Nanobody variants against a BrnT family toxin

Target, a BrnT family toxin from Pseudomonadota: MELEYDHDKDVRNLAKHGVSLAEASRLESDTLLAWEDRRKHYGEPRMAGLALMNDRLYSVVHVERGARRRIISLRKANRREVNRYASEN

Starting nanobody: EVQLLESGGGEVQPGGSLRLSCAASGFTVSDYFMSWYRQAPGKQREWVSVISTSGSTSYAESVKGRFTISRDNAKNTLYLQMSSLRAEDTAVYYCARVSLEGSYLTPDSWGQGTLVTVKP

Here is the predicted structure of the unmutated complex.
Amino acid sequence: MELEYDHDKDVRNLAKHGVSLAEASRLESDTLLAWEDRRKHYGEPRMAGLALMNDRLYSVVHVERGARRRIISLRKANRREVNRYASEN
Amino acid sequence: EVQLLESGGGEVQPGGSLRLSCAASGFTVSDYFMSWYRQAPGKQREWVSVISTSGSTSYAESVKGRFTISRDNAKNTLYLQMSSLRAEDTAVYYCARVSLEGSYLTPDSWGQGTLVTVKP
């Protein structure tokens, strides 16, 4: 799986969340709990998910493009997301 | 009472293999996230690996591809299979029961540790 991201979005993500989108390559795919983000139509299905990076849980939004995955946002999981992950995984 | 008892540590040559075991009592291992940590001389204890309640796994970058965490629910036992061992893997290894708190894996119970020494 190849990861890609928009550099302008990376700058905004880093400023807002303190995390570079490049860090998504370190997410542990085996730990991913994912679902389709249907809050609005995006032209392509957007996926929201929770996965570990080392010993910490992160929230990721991405789009699948065949063998490539475009990272839209990446941040530390919030309390609600932590609770969801503990109950579902 | 929650108890965790590690075993299987010892002396090994570089490139060698060891399997660590952690026998648990007072709780069911499959109901919790379970982790291995290690502490090398003069260093802080560091996270090594986790297995979730569903059986998904994650590893510290330094051990990926060489270590495998697993469990045997019938024996209520956690394992760490270590291969391709290096001198920098020398440490006391600890089994821990963990939970997610503030998005971190957080131990609430520890074993006493088992020493792994990789001799040059």
């Amino acid at each position: 799986m190849e990861l890609e991201y928009d550099h302008d979005k990376d700058v905004r993500n880093l400023a807002k969340h303190g995390v570079s989108l490049a860090e998504a390559s370190r997410l542990e795919s085996d730990t991913l709990l994912a679902w389709e983000d249907r809050r609005k139509h995006y032209g392509e299905p957007r996926m929201a998910g929770l996965a570990l990076m080392n010993d910490r849980l992160y929230s990721v939004v991405h789009v699948e493009r065949g063998a490539r995955r475009r990272i839209i946002s990446l941040r530390k999981a919030n309390r609600r997301e932590v609770n969801r992950y503990a109950s579902e995984n | 009472e929650v108890q965790l008892l590690e075993s299987g540590g010892g002396e090994v040559q570089p490139g060698g293999s060891l399997r660590l075991s952690c026998a648990a009592s007072g709780f069911t291992v499959s109901d919790y996230f379970m982790s291995w940590y290690r502490q090398a001389p003069g260093k802080q204890r560091e996270w090594v690996s986790v297995i979730s309640t569903s059986g998904s796994t994650s590893y510290a970058e330094s051990v990926k591809g060489r270590f495998t965490i697993s469990r045997d629910n019938a024996k209520n036992t956690l394992y760490l299979q270590m291969s391709s061992l290096r001198a920098e893997d020398t440490a006391v290894y600890y089994c821990a029961r963990v939970s997610l708190e503030g998005s971190y894996l957080t131990p609430d119970s520890w074993g006493q540790g088992t020493l792994v020494t990789v001799k040059p």

The site on the target comprised helix residues D30, T31, V82, Y85 and A86, strand residues L52, R56, L57 and K76, and loop residues E28, N54, D55, A77 and N89. The binder's CDR3 ran along target D55 to L57, while its CDR2 lay across target E28, D30, T31 and N89. Numbering is sequential along each chain, with no antibody scheme, and all mutations are in the binder. The structures, and every verdict on whether binding rose, fell or held, were computed rather than measured.

Step 1 was Y104Q in CDR3, where the tyrosine had rested against target D55 and R56 and hydrogen-bonded to the latter. The variant's predicted affinity, set against the start, came out far ahead, and it became the running best. Glutamine kept the R56 bond and added bonds to the side chain and backbone of D55, while binder S103 settled against target R56, L57 and A77. A flexible amide probably suited this charged pair better than a bulky ring.

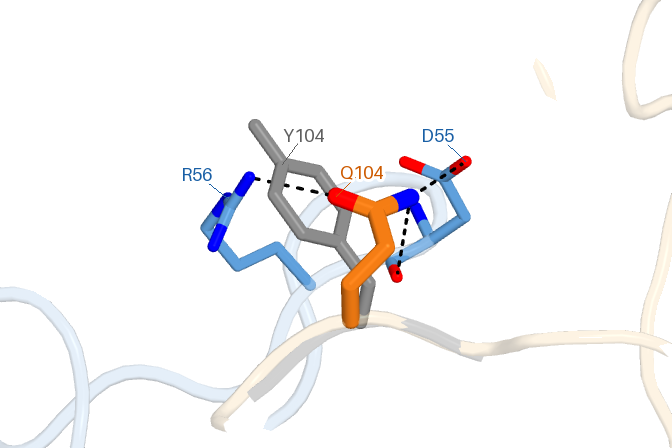
Y104Q, with the old side chain in gray, the new one in orange, and target D55 and R56 in blue. Throughout, dashed lines are the polar contacts of just the one model drawn; the text counts only contacts that most of the models share.

Step 2 tried S58L in CDR2. The serine had touched target E28 and L52 and hydrogen-bonded to the backbone of target N54. Predicted affinity after S58L was greatly reduced. No reliable complex emerged, so crowding by the larger leucine was only a possible explanation.

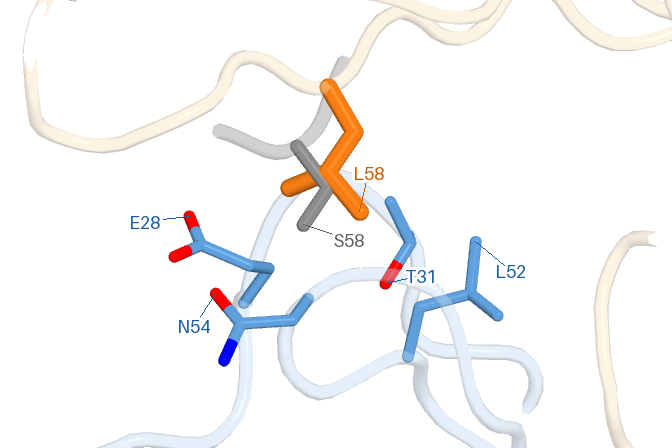
S58L beside target E28, T31, L52 and N54.

Step 3 combined S54Q and S56N in CDR2. Binder S54 had hydrogen-bonded to target N89, and binder S56 had lain against target D30 and T31. Relative to the running best, the pair was predicted to bind worse. The glutamine touched N89 without bonding, while the asparagine kept the serine's contacts and bonded to N89 itself. Binder T57 lost its backbone bond to D30. The cost could not be assigned to either mutation from this step.

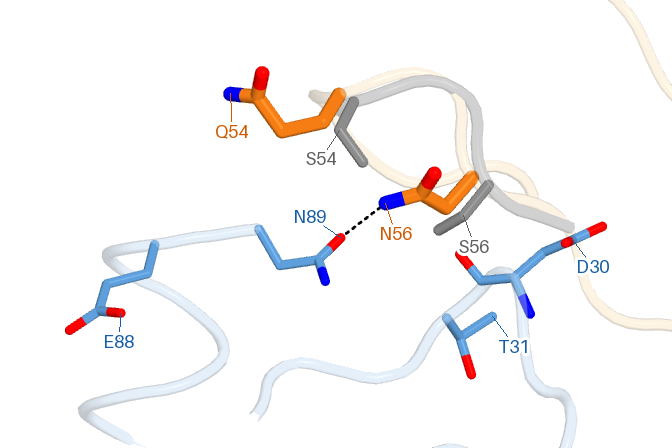
S54Q and S56N with target D30, T31, E88 and N89.

Step 4 paired F33H in CDR1 with S56A. The phenylalanine had leaned on target Y85, the serine on target D30 and T31. For this binder, modelled association was strongly disfavored relative to the running best. Histidine left Y85 and only grazed target N89. Alanine kept the serine's contacts, though binder T57 lost its bond to D30. Losing the aromatic contact may have mattered, but neither mutation was isolated.

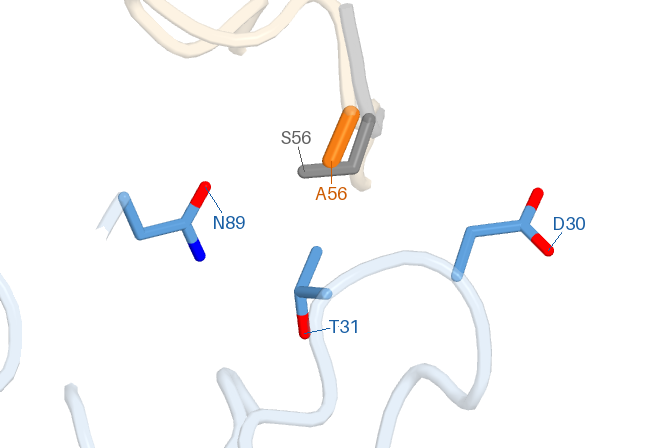
S56A near target D30, T31 and N89.

Step 5 made S56I alone, at the serine facing target D30 and T31. The mutation made for an essentially unchanged binder in the prediction and was not kept. Isoleucine touched only T31, binder T57 lost its bond to D30, and binder S58 drew away from target E28 and L52. The added nonpolar surface may have offset those losses.

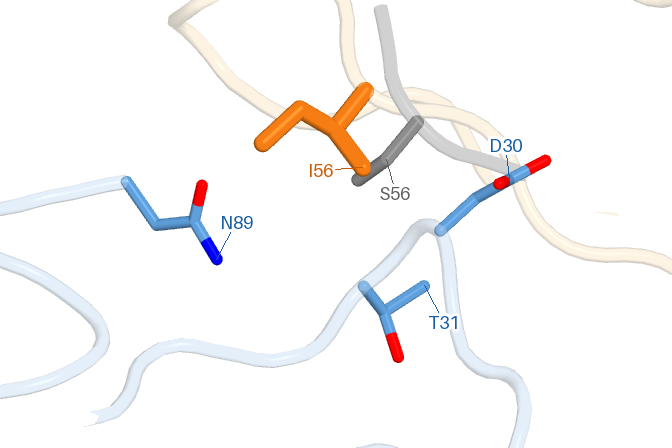
S56I near target D30, T31 and N89.

Step 6, S58H, replaced the serine that sat among target E28, L52 and N54. Computed binding was much lower. Histidine retained those contacts, including the bond to the N54 backbone, and also reached target T31, but binder S56 and T57 lost their hold on the target helix at D30 and T31. As with leucine, size was the likely problem: the ring seemed to gain contact by displacing its neighbors.

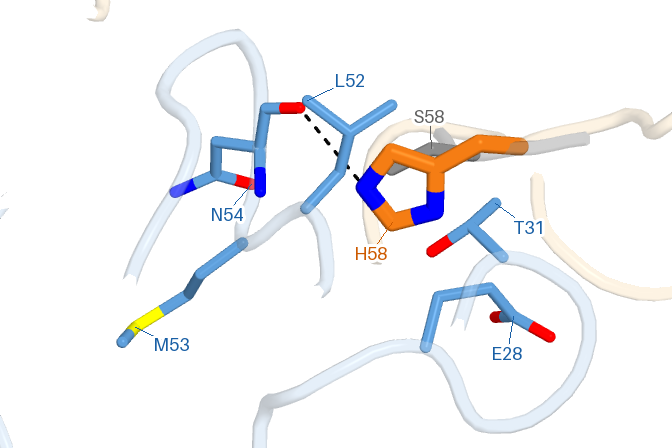
S58H among target E28, T31, L52, M53 and N54.

Step 7, Q104A, removed the amide that bonded to target D55 and R56. The variant's predicted affinity came out behind the running best. Alanine scarcely reached either residue, and binder S58 lost its bond to target N54. This suggested that glutamine contributed through its own hydrogen bonds, beyond being slimmer than tyrosine.

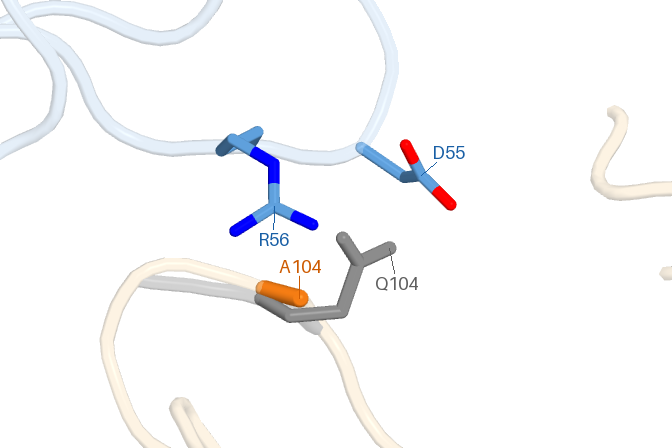
Q104A beside target D55 and R56.

Step 8 was S103Y in CDR3. The serine had hydrogen-bonded to target R56, nestled against target R56, L57 and A77, and paired backbone to backbone with L57. Predicted affinity afterward was sharply reduced. Tyrosine kept the backbone pairing and bonded to target K76, but gave up the R56 bond and the close fit against L57 and A77. Binder Q104 also lost its bond to the target D55 backbone. The ring was probably too large for the serine's niche.

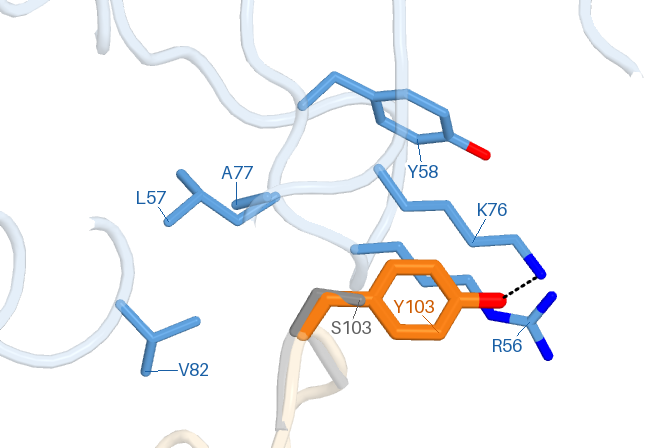
S103Y with target R56, L57, K76 and A77.

Step 9 joined S52Y in CDR2 to S103L. Binder S52 had only brushed target N89, while binder S103 had filled the niche at target R56, L57 and A77. Relative to the running best, the variant was expected to bind far worse. It gave no dependable pose, leaving it unclear whether added bulk at one position or both was responsible.

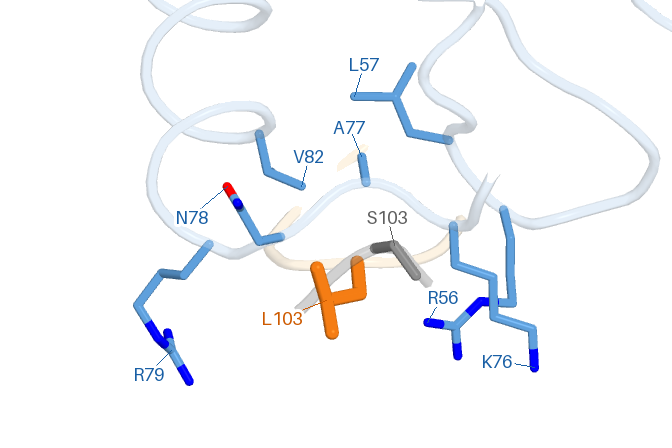
S103L with target R56, L57, K76 and A77.

Step 10, S103D, put a negative charge in place of the hydroxyl bonded to target R56. Modelled association was heavily disfavored relative to the running best. Aspartate formed a salt bridge with R56, touched target K76 and kept the backbone pairing, yet no longer fitted against target L57 and A77. Contacts with target D30 and the D55 backbone were lost elsewhere. Complementary charge apparently could not make up for a poorer fit.

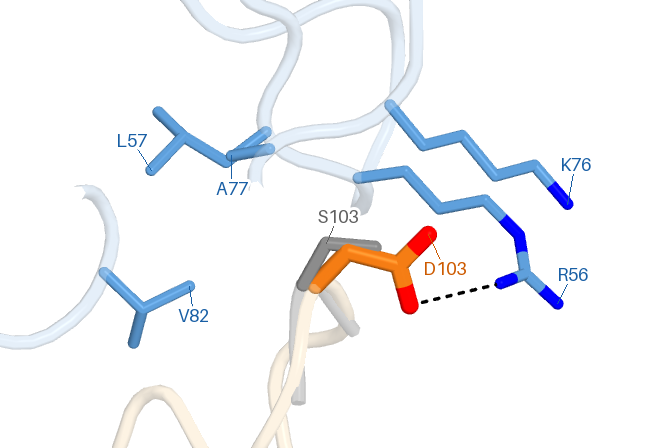
S103D with target R56, L57, K76 and A77.

Step 11 tried S52L, at the serine that just reached target N89. It made for a better predicted binder and joined Y104Q in the running best. Leucine lay against target T31 and Y85, and binder S56 gained a bond to the target D30 backbone. Burying nonpolar surface probably outweighed the bonds that binder S58 and Q104 lost to the target backbone.

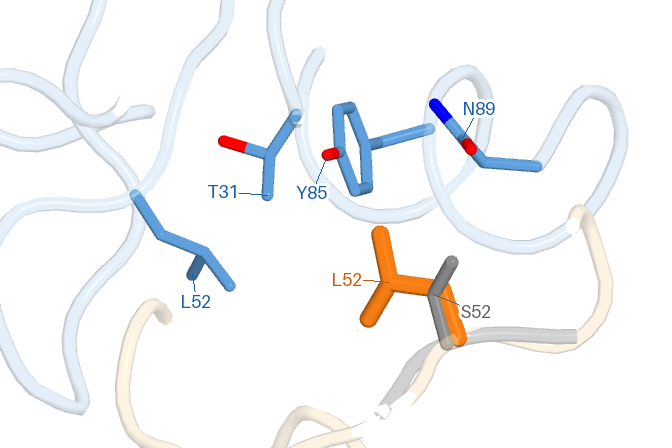
Binder S52L among target T31, L52, Y85 and N89.

Step 12 was L105N in CDR3, where leucine had rested on target D55 and paired with its backbone. Computed binding was far lower, and the binder could not be placed with confidence. Asparagine can make the same backbone bond, so the nonpolar side chain probably helped seat the loop.

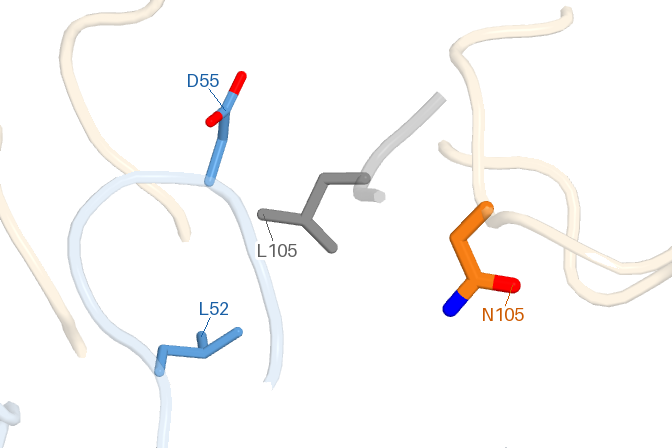
L105N laid onto the earlier design's pose, with target L52 and D55.

Step 13 combined Y59S in CDR2 with S103P. The tyrosine had skimmed target E28 and N54, and the serine had engaged target R56, L57 and A77. The pair's predicted affinity came out behind the running best. Binder S59 remained peripheral, while proline kept the contact and backbone pairing with L57 but lost R56 and A77. The missing hydroxyl at binder 103 was a plausible cause, though Y59S could have contributed.

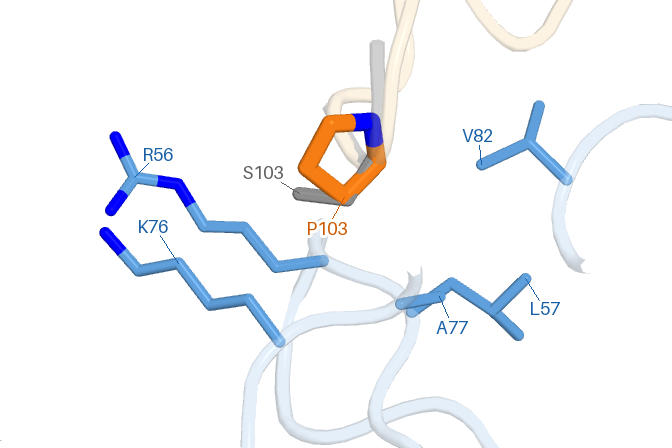
S103P with target R56, L57, K76 and A77.

Step 14, T57H in CDR2, changed a residue whose backbone bonded to target D30. Predicted affinity was about unchanged, and threonine stayed. Histidine made the same bond, presumably because a main-chain contact depends little on the side chain.

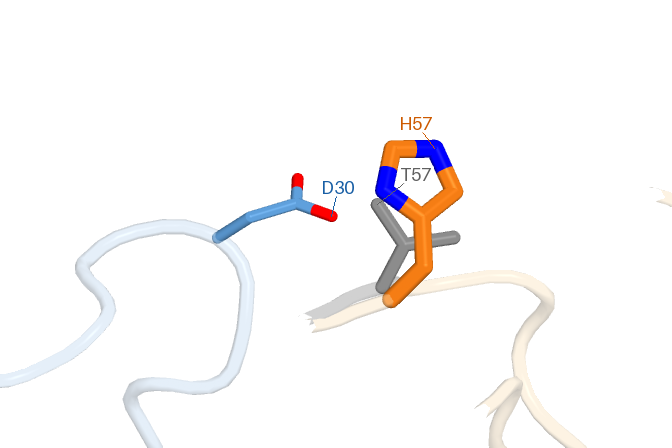
T57H beside target D30.

Step 15 made S56N alone. The serine by then touched target D30 and T31 and bonded to the D30 backbone. The variant was expected to bind about as well as the running best and was not kept. Asparagine held D30 but left T31, and binder T57 lost its bond to D30. As with isoleucine, the position appeared tolerant.

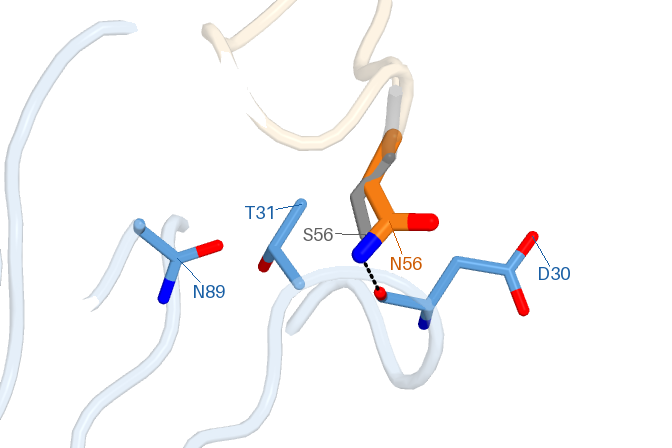
S56N near target D30, T31 and N89.

Step 16 paired T57R with L105E. The threonine's backbone had bonded to target D30, and the leucine had lain along target D55. Predicted association was strongly disfavored relative to the running best, with no trustworthy pose. Glutamate may have been repelled by D55, or the leucine simply missed, as in step 12. A cost from T57R could not be excluded.

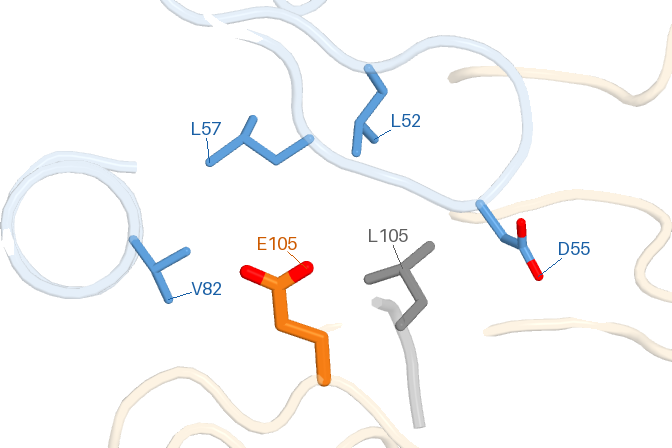
L105E laid onto the earlier design's pose, with target L52, D55, L57 and V82.

Step 17, S103R, replaced the serine tucked against target R56, L57 and A77. It made for a much worse binder in the model. Arginine kept the backbone pairing, stretched to target K76 and V82 and bonded to the A77 backbone, but abandoned R56. Binder L100 took over contact with target Y85 from binder F33. Charge repulsion was possible, but a niche sized for serine better explained all the substitutions here.

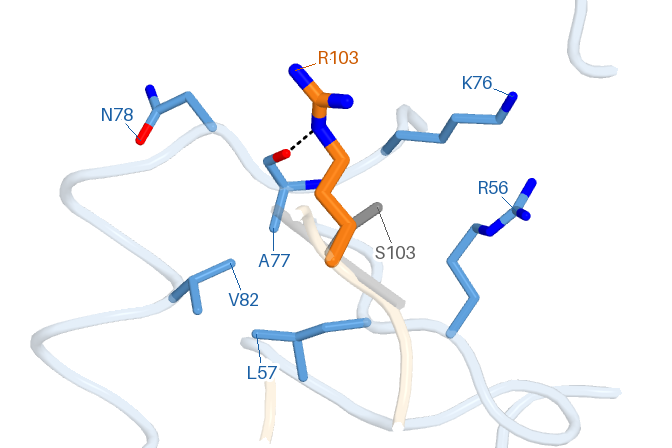
S103R with target R56, L57, K76, A77 and V82.

Step 18 combined F33Y and S56I. The phenylalanine had touched target Y85 and N89, and the serine had touched target D30 and T31, bonding to the D30 backbone. Computed binding was higher, and both mutations entered the running best. Tyrosine lay against N89, isoleucine covered D30 and T31, and binder Q104 closed on target D55, while binder L52 left T31 and binder T57 lost its D30 bond. These contacts did not clearly explain the gain. S56I alone had been neutral, but before S52L was present, so neither mutation could be credited separately.

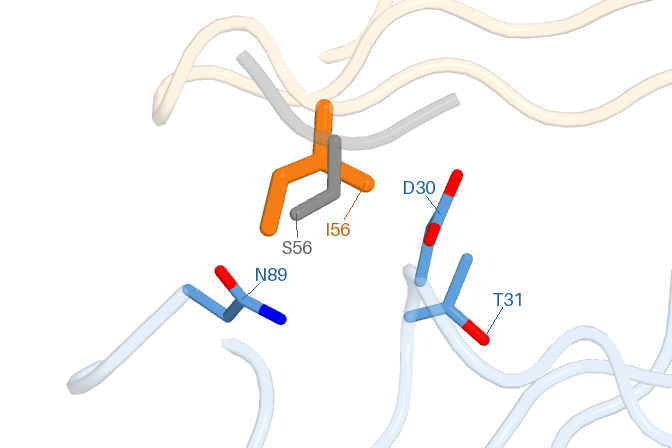
S56I beside target D30, T31 and N89.

The best design overall carried F33Y, S52L, S56I and Y104Q, and was predicted to bind far better than the start, with a confidently modelled interface.

Its sequence: EVQLLESGGGEVQPGGSLRLSCAASGFTVSDYYMSWYRQAPGKQREWVSVILTSGITSYAESVKGRFTISRDNAKNTLYLQMSSLRAEDTAVYYCARVSLEGSQLTPDSWGQGTLVTVKP

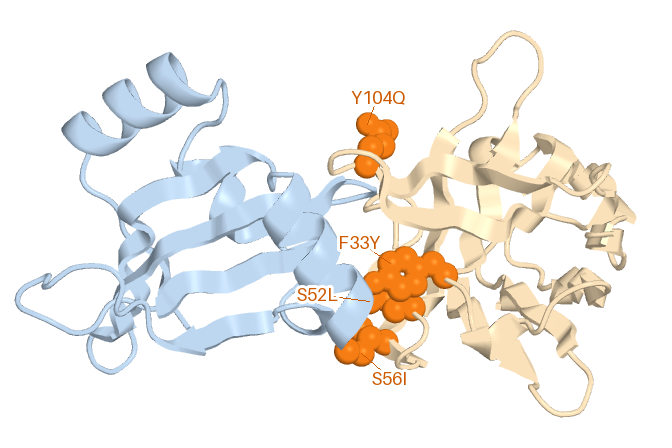
The whole final complex, with the target in pale blue, the binder in pale orange and the side chains that differ from the start as orange spheres.

The predictions favored a CDR3 fitted closely along target D55, R56 and L57: a small hydrogen-bonding serine at binder 103, a glutamine at 104 reaching both charged residues, and a nonpolar leucine at 105. In the binder's CDR2 they favored leucine at 52, against target Y85, and a small serine at 58, while 56 and 57 were more forgiving. Binder 33 did best as tyrosine, tested only alongside isoleucine at 56. Binder W47, K64 and L100 also carried contacts but were never varied, and binder S54 kept its bond to target N89. The changes to avoid in the binder were added bulk at 58, bulk or charge at 103, tyrosine or alanine at 104, and polar replacements at 105. A new salt bridge or hydrogen bond was not favored when it came at the expense of the close fit around these positions.